The target is a DUF952 domain-containing protein from Streptomyces.

Target sequence: MLFHVVPLDDWLHAPDRPYAPRALAEEGFIPCTADEELALAVADAHFRDAVGPVMALMIDERRLDARVCWEPAPRIHGRVNRSAVAGMLEVRRDADGRAVEFALWS

Starting nanobody, numbered sequentially along the chain: QVQLQESGGGLVQAGGSLRLSCAASGNTISKGAFGWYRQAPGKEREFVAGIFGDYTFYADSVKGRFTISRDNAKNTVYLQMNSLKPEDTAVYYCAAFDLTKLKWYWGQGTQVTVSS

The predicted pose of the binder on its target:
């Protein structure tokens, strides 16, 4: 299972197309984490100032069309077919914007 | 299954206003993400506005003119469109994204035509 942190707004744009975050255009790959705790750390480090909900996409590598390289963290070299997403976790942030925990959206 | 039904479309002069409604029925998705999308002839469907919990999101082209809202008691989402322009002419679709099932549900669309 791969994890990728994204603003919900970004996921909701262009639902008829494979998901292509800004990082793909800028860096040539989509940075991911191999576990949930590292994804929470990414949200804490890079998404404190995000306006609106921040999500972690749970990406099933077996369903993913794009190639994954481990360098040593997993990197997706292409767009994410939406059928590869097996779940989403909401990042709960405190008053200071710190990422505290994940929750299933309920 | 969630079923979505749009209403409120029609013909309006530039500068006018319309309010679209999207009634949800079938399975309840009381905590889903909801949105309005539009498609003009020969163009791809584009995002207009979305709502999730207390958060609202807008395409840059409609900010300040359109307002999305939700009435949970009526299981209905609204799009208030003010200061309409001919460029806003499109079929408007209501959509729901179920974050648990990871599925999109779409209405059949309602036509909005803005004449100069």
């Amino acid at each position: 299972m791969l994890f990728h942190v994204v603003p919900l707004d970004d996921w909701l744009h262009a639902p008829d197309r494979p998901y292509a975050p800004r990082a793909l255009a800028e860096e040539g790959f989509i940075p991911c984490t191999a576990d949930e705790e590292l994804a929470l750390a990414v949200a804490d480090a890079h998404f404190r100032d995000a306006v609106g909900p921040v999500m972690a996409l749970m990406i099933d590598e077996r369903r993913l069309d794009a190639r994954v390289c481990w360098e040593p963290a997993p990197r997706i070299h292409g767009r994410v077919n939406r059928s590869a997403v097996a779940g989403m976790l909401e990042v709960r942030r405190d008053a200071d914007g710190r990422a505290v925990e994940f929750a299933l959206w309920s | 299954q969630v079923q979505l039904q749009e209403s409120g479309g029609g013909l309006v002069q530039a500068g006018g206003s319309l309010r679209l409604s999207c009634a949800a029925s079938g399975n309840t998705i009381s905590k889903g993400a909801f949105g309005w999308y539009r498609q003009a002839p020969g163009k791809e469907r584009e995002f207009v506005a979305g709502i999730f919990g207390d958060y609202t999101f807008y395409a840059d082209s409609v900010k300040g003119r359109f307002t999305i809202s939700r009435d949970n008691a009526k299981n209905t989402v609204y799009l208030q469109m003010n200061s309409l322009k001919p460029e806003d002419t499109a079929v408007y679709y209501c959509a729901a994204f179920d974050l648990t099932k990871l599925k999109w549900y779409w209405g059949q669309g309602t036509q909005v035509t803005v004449s100069s």

All structures and binding outcomes here are computed predictions, not measurements.

## Trial 1

The F57→V, L99→F, L102→F variant shows reduced predicted binding relative to the starting design, which remains the current lead. In CDR2, the smaller V57 keeps target D9 but loses L12 and P53. In CDR3, F99 gains target M88 as binder F97 loses it, and F102 exchanges target A86 for W11. Thinner CDR2 packing or crowding among the CDR3 rings may be responsible.

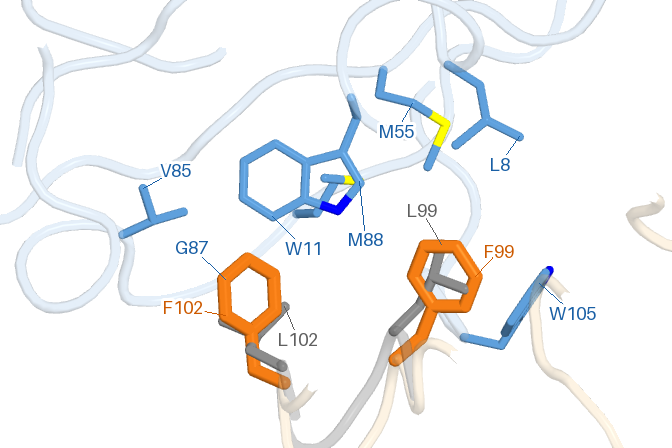
L102→F and L99→F, with old side chains gray, new ones orange and target residues, including W11, M88 and W105, blue. In every panel, a dashed line is a polar contact in that particular model; the description keeps to bonds found in a majority of the models.

## Trial 2

Should F52→I and F57→K be adopted, the target is expected to be held about as tightly, and neither is kept. Binder I52 retains target L8 and W105 but loses P53. Binder K57 gives up target L12 and P53 while forming a salt bridge with D9, which may offset the lost nonpolar contact.

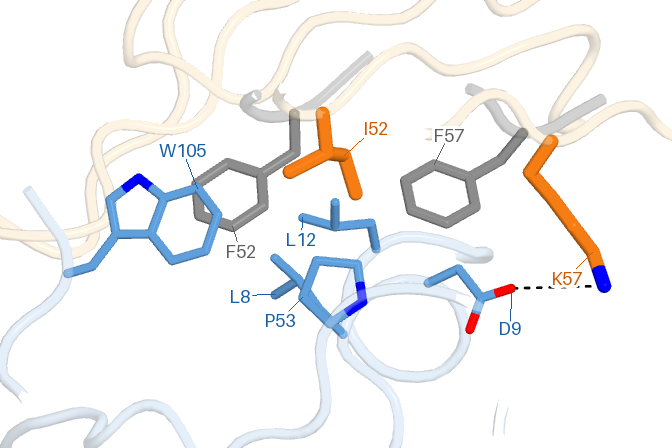
F52→I and F57→K beside target L8, D9, L12, P53 and W105.

## Trial 3

With F52→N and L102→R in place, the binder is predicted to fall far short of the current lead. In the lead, F52 rests against target L8, P53 and W105, and L102 against target V85 through M88. The variant cannot be placed reliably, so its contacts are unknown; polar side chains plausibly suit these largely nonpolar patches poorly.

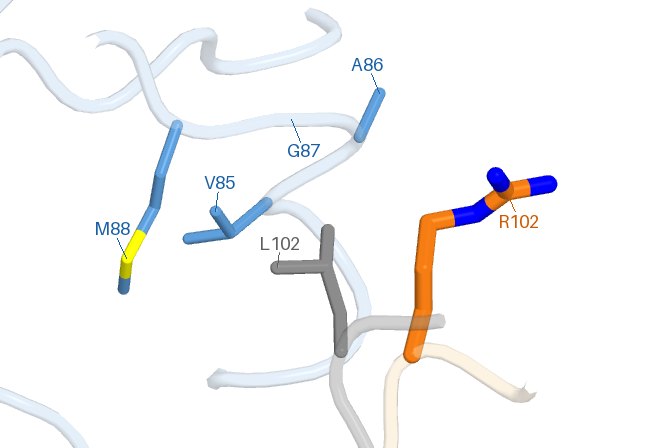
L102→R, laid onto the earlier design's pose, beside target V85 through M88.

## Trial 4

With K31→L and Y55→M, predicted binding weakens sharply, and the lead stands. Before the edits, K31 in CDR1 touches target S106, and Y55 in CDR2 covers target G52 and P53. No dependable binding geometry emerges afterward. A flat ring may fit that glycine-proline stretch better than flexible methionine, although the CDR1 edit could also contribute.

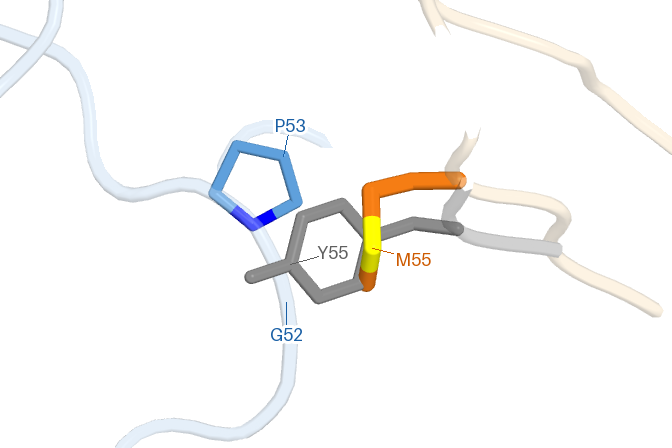
Y55→M near target G52 and P53.

## Trial 5

With G53→R, L99→F and L102→V introduced, computed affinity rises, and the variant becomes the current lead. R53 in CDR2 forms a salt bridge with target E90, where glycine had no consistent contact. Binder F99 extends beyond target W105 to L8, M55 and M88, a hydrophobic cluster suited to a large ring. The smaller V102 retains target V85 and G87, while binder R45 loses its salt bridge to target D16. Since F99 also appears in trial 1, any benefit from it seems to depend on, or be outweighed by, accompanying edits.

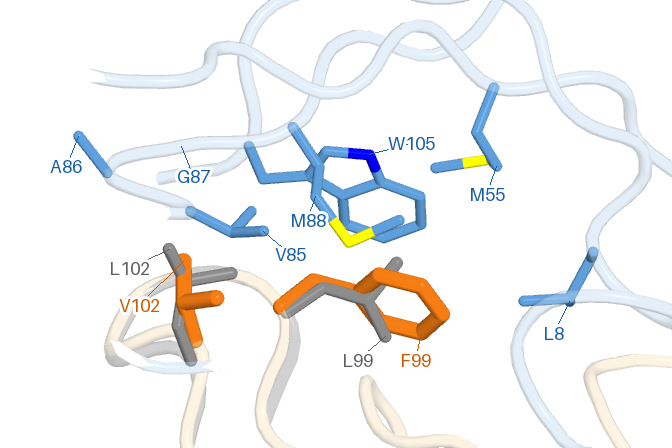
L102→V and L99→F among target L8, M55, V85, G87, M88 and W105.

## Trial 6

The A33→S, F99→E variant shows weaker modelled binding and is set aside. S33 in CDR1 contacts target L12 more fully than alanine, but binder E99 loses target L8 and M55, keeping only M88 and W105. Placing a carboxylate among these nonpolar side chains probably costs more than the added contact returns.

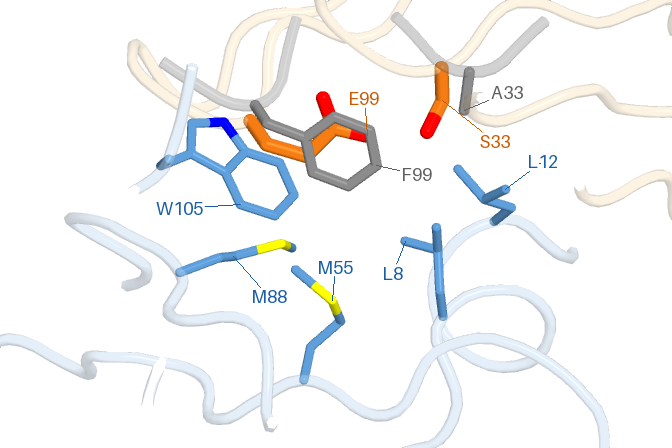
F99→E and A33→S with target L8, L12, M55, M88 and W105.

## Trial 7

Should Y55→K and F99→R be adopted, the target is predicted to be held far more weakly, so the lead is unchanged. The edits remove the rings covering target G52 and P53 and the cluster around target M88. The resulting complex is too uncertain to assign contacts, but burying charge at either site is likely to be costly.

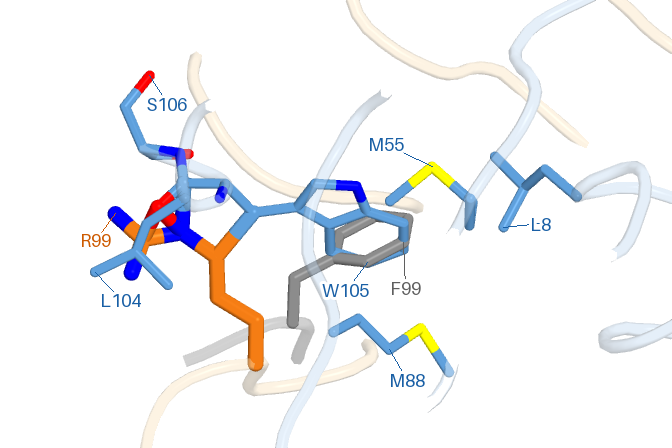
F99→R near target L8, M55, M88 and W105.

## Trial 8

With R53→S, F97→D and W104→L in place, the binder greatly underperforms the current lead in predicted binding. S53 loses the salt bridge to target E90. In CDR3, D97 replaces packing against target W11 and M88 with a hydrogen bond to W11, and binder L104 only grazes target P15, where tryptophan covered L12 and P15. Any of these losses could contribute.

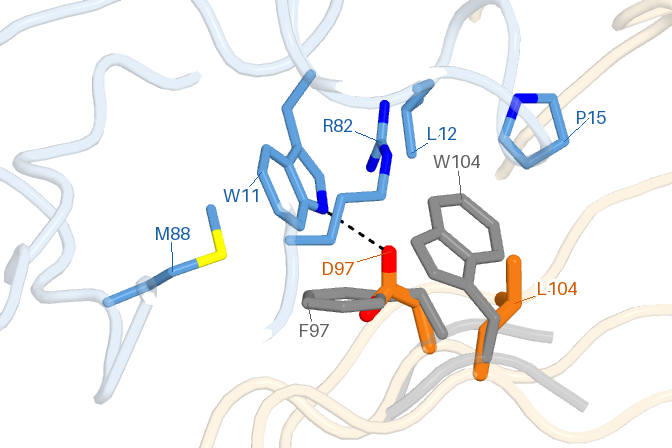
F97→D and W104→L beside target W11, L12, P15 and M88.

## Trial 9

With K31→S, F97→Q and F99→L, computed binding weakens, and the edits are dropped. Binder S31 settles against target W105, while Q97 touches and hydrogen bonds to target W11 but loses M88. Binder L99 no longer reaches target L8 or M55. The reduced coverage of the hydrophobic cluster appears to outweigh the new contacts.

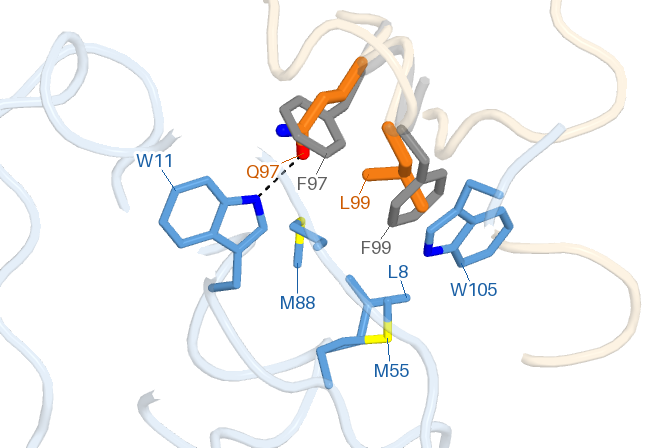
F99→L and F97→Q with target L8, W11, M55, M88 and W105.

## Trial 10

With G32→Y and T100→N introduced, predicted affinity rises, and both edits enter the current lead. Position 32 in CDR1 has no persistent target contact as either residue. In CDR3, T100 lightly brushes target W105 and S106, and N100 brushes only W105. These contacts do not explain the gain.

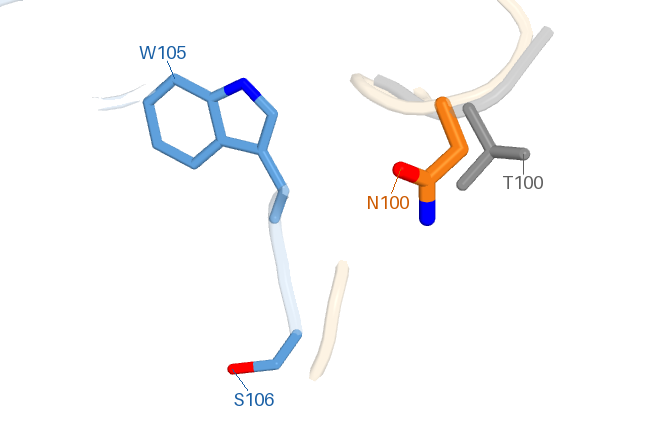
T100→N beside target W105 and S106.

## Trial 11

The Y55→F, K101→L variant shows essentially unchanged predicted binding and is not carried forward. Binder F55 covers target G52 and P53 as tyrosine does, suggesting that the hydroxyl is dispensable. Position 101 in CDR3 makes no lasting contact with the target before or after.

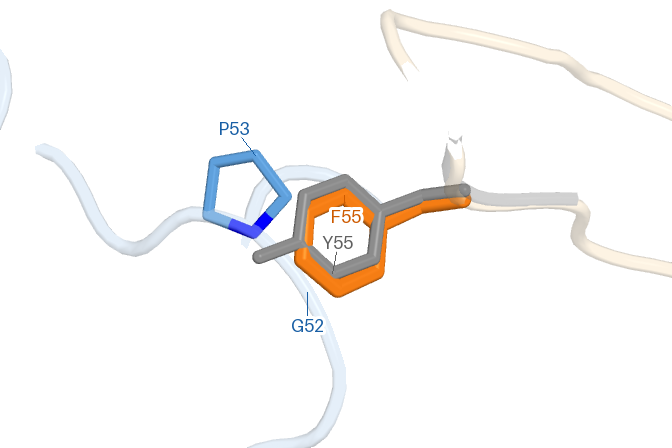
Y55→F against target G52 and P53.

## Trial 12

Should F97→L and F99→L be adopted, a weaker hold on the target is expected, so the lead keeps both rings. Binder L97 only skims target W11 and L12, whereas phenylalanine sits against W11 and M88. Binder L99 keeps target W105 and gains a backbone hydrogen bond with M88, but loses packing against L8, M55 and M88. Leucine seems too small to fill this region despite being hydrophobic.

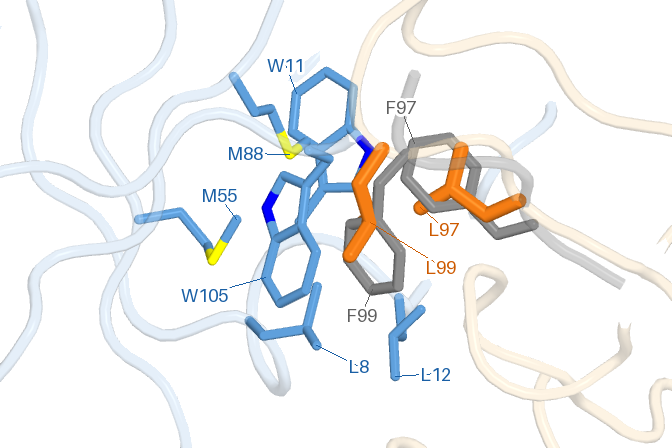
F99→L and F97→L among target L8, W11, L12, M55, M88 and W105.

## Trial 13

With F34→V, Y55→F and F97→H in place, the binder is predicted to outperform the current lead and replaces it. H97 preserves packing against target W11 and M88 and adds a hydrogen bond to W11, combining a ring with polar nitrogens. Binder F55 still covers target G52 and P53, and position 34 in CDR1 has no steady contact either way. Histidine is a plausible source of the gain, but an indirect effect of V34 cannot be excluded.

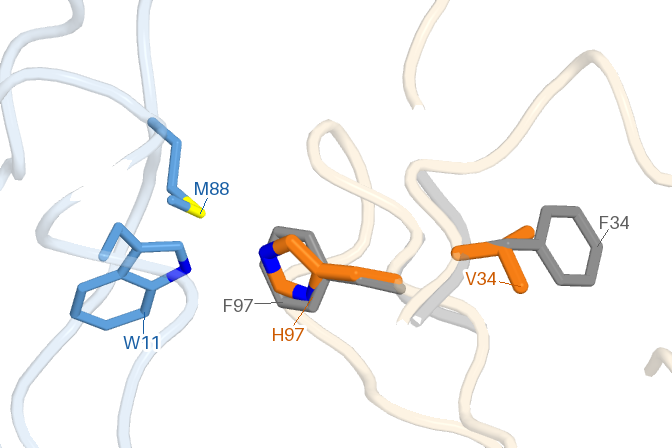
F97→H and F34→V with target W11 and M88.

## Trial 14

With F52→L and N100→S, modelled binding weakens, and neither edit is retained. Binder L52 meets the same target residues as phenylalanine: L8, P53 and W105. In the current lead, N100 now lies against target W105 and hydrogen bonds to its backbone; the shorter S100 loses that bond and hardly reaches the residue. This loss may explain the decline, though leucine could also fit less closely.

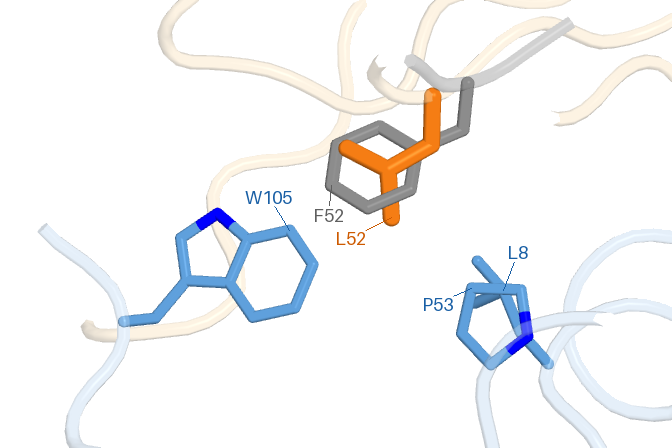
F52→L beside target L8, P53 and W105.

## Trial 15

With A33→Y and F57→Y introduced, computed affinity rises, making this variant the current lead. Binder Y33 rests against target L12, which alanine scarcely reaches, and Y57 keeps target D9 and L12 while losing L8. Elsewhere, binder R53 gains a hydrogen bond to the target S106 backbone, and binder N100 meets target L104. The gain may reflect the larger residue at 33, these adjustments, or both.

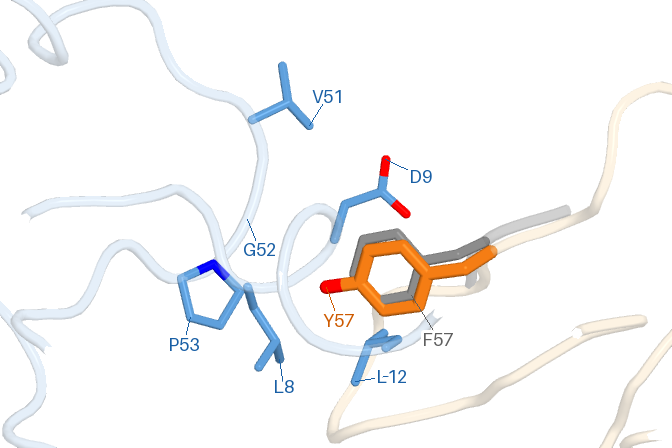
F57→Y near target L8, D9, L12 and P53.

## Trial 16

The R53→F, W104→Q variant shows greatly reduced predicted binding and is discarded. It has no trustworthy placement on the target. Phenylalanine cannot reproduce the arginine's salt bridge to target E90 or its hydrogen bond to S106, and glutamine removes the ring lying against target P15. Trial 8 also alters both binder positions, so their contributions remain unresolved.

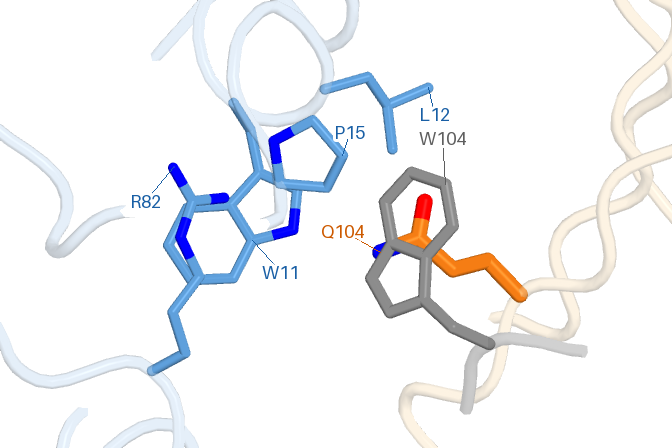
W104→Q near target W11, L12, P15 and R82.

## Trial 17

Should Y33→V and V102→K be adopted, the target is expected to be held much more weakly, and the lead stands. Binder V33 touches target L8 instead of L12. Binder K102 hydrogen bonds to the backbone of target V85 and A86 and lies against A86 and M88, losing valine's packing against V85 and G87. As with arginine in trial 3, a charge here may be poorly tolerated, although the lost L12 contact could matter too.

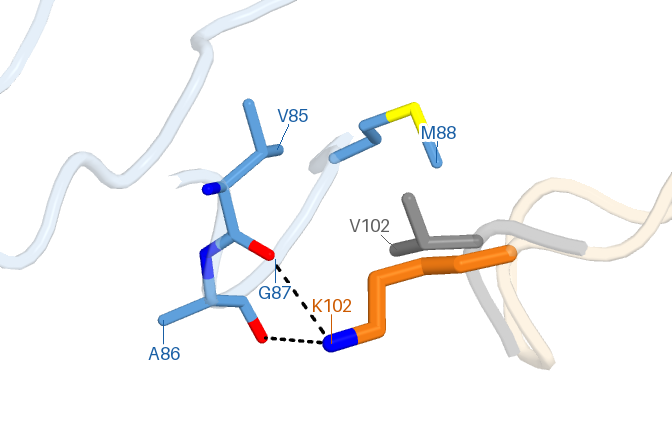
V102→K beside target V85, A86, G87 and M88.

## Trial 18

With Y57→I and H97→V in place, the binder is predicted to underperform the current lead, and the edits are not kept. I57 preserves contact with target D9 and L12, while V97 touches target W11 without histidine's hydrogen bond. Binder R45 and R53 also lose hydrogen bonds to target R17 and S106, respectively. New contacts by binder F99 and V102 apparently do not compensate.

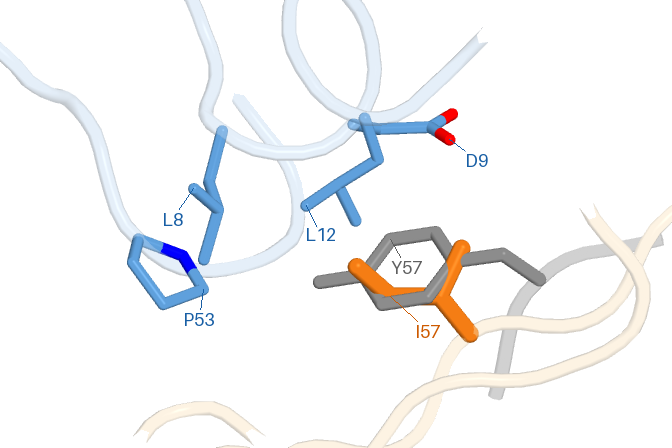
Y57→I with target L8, D9, L12 and P53.

## Overall best design

The best design is that of trial 15, with far better predicted binding than the start and a confidently modelled interface. It carries G32→Y, A33→Y, F34→V, G53→R, Y55→F, F57→Y, F97→H, L99→F, T100→N and L102→V.

Final sequence: QVQLQESGGGLVQAGGSLRLSCAASGNTISKYYVGWYRQAPGKEREFVAGIFRDFTYYADSVKGRFTISRDNAKNTVYLQMNSLKPEDTAVYYCAAHDFNKVKWYWGQGTQVTVSS

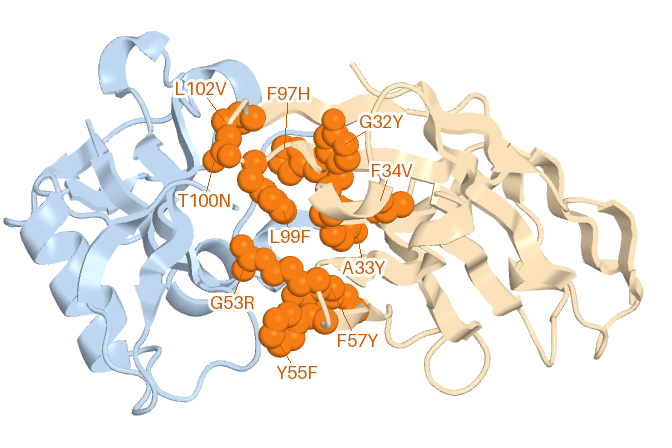
The final complex, with the target pale blue, the binder pale orange and side chains that differ from the start as orange spheres.

## What the predictions favor

Because every trial combines edits, preferences at single positions are inferences. In CDR3, the predictions favor phenylalanine at 99 against target L8, M88 and W105, and a ring at 97, preferably histidine, which can hydrogen bond to target W11. They also favor asparagine at 100 for the target W105 backbone, compact valine at 102 beside target V85, G87 and M88, and tryptophan at 104 over target P15.

In CDR1 and CDR2, the favored residues are tyrosines at 33 and 57 around target L12, a bulky hydrophobic side chain at 52 near target L8 and W105, phenylalanine or tyrosine at 55 over target G52 and P53, and arginine at 53 opposite target E90. The binder's unedited framework completes the interface, with Y37, F47 and W106 along target L12, H13 and P15, and E44 and R45 at target R17.

The predictions disfavor charged side chains at binder positions 55, 97, 99 and 102, and the loss of rings at 55, 97, 99 and 104, even when a new hydrogen bond forms. They favor keeping the target's nonpolar surface covered and placing charge where an opposite charge can meet it.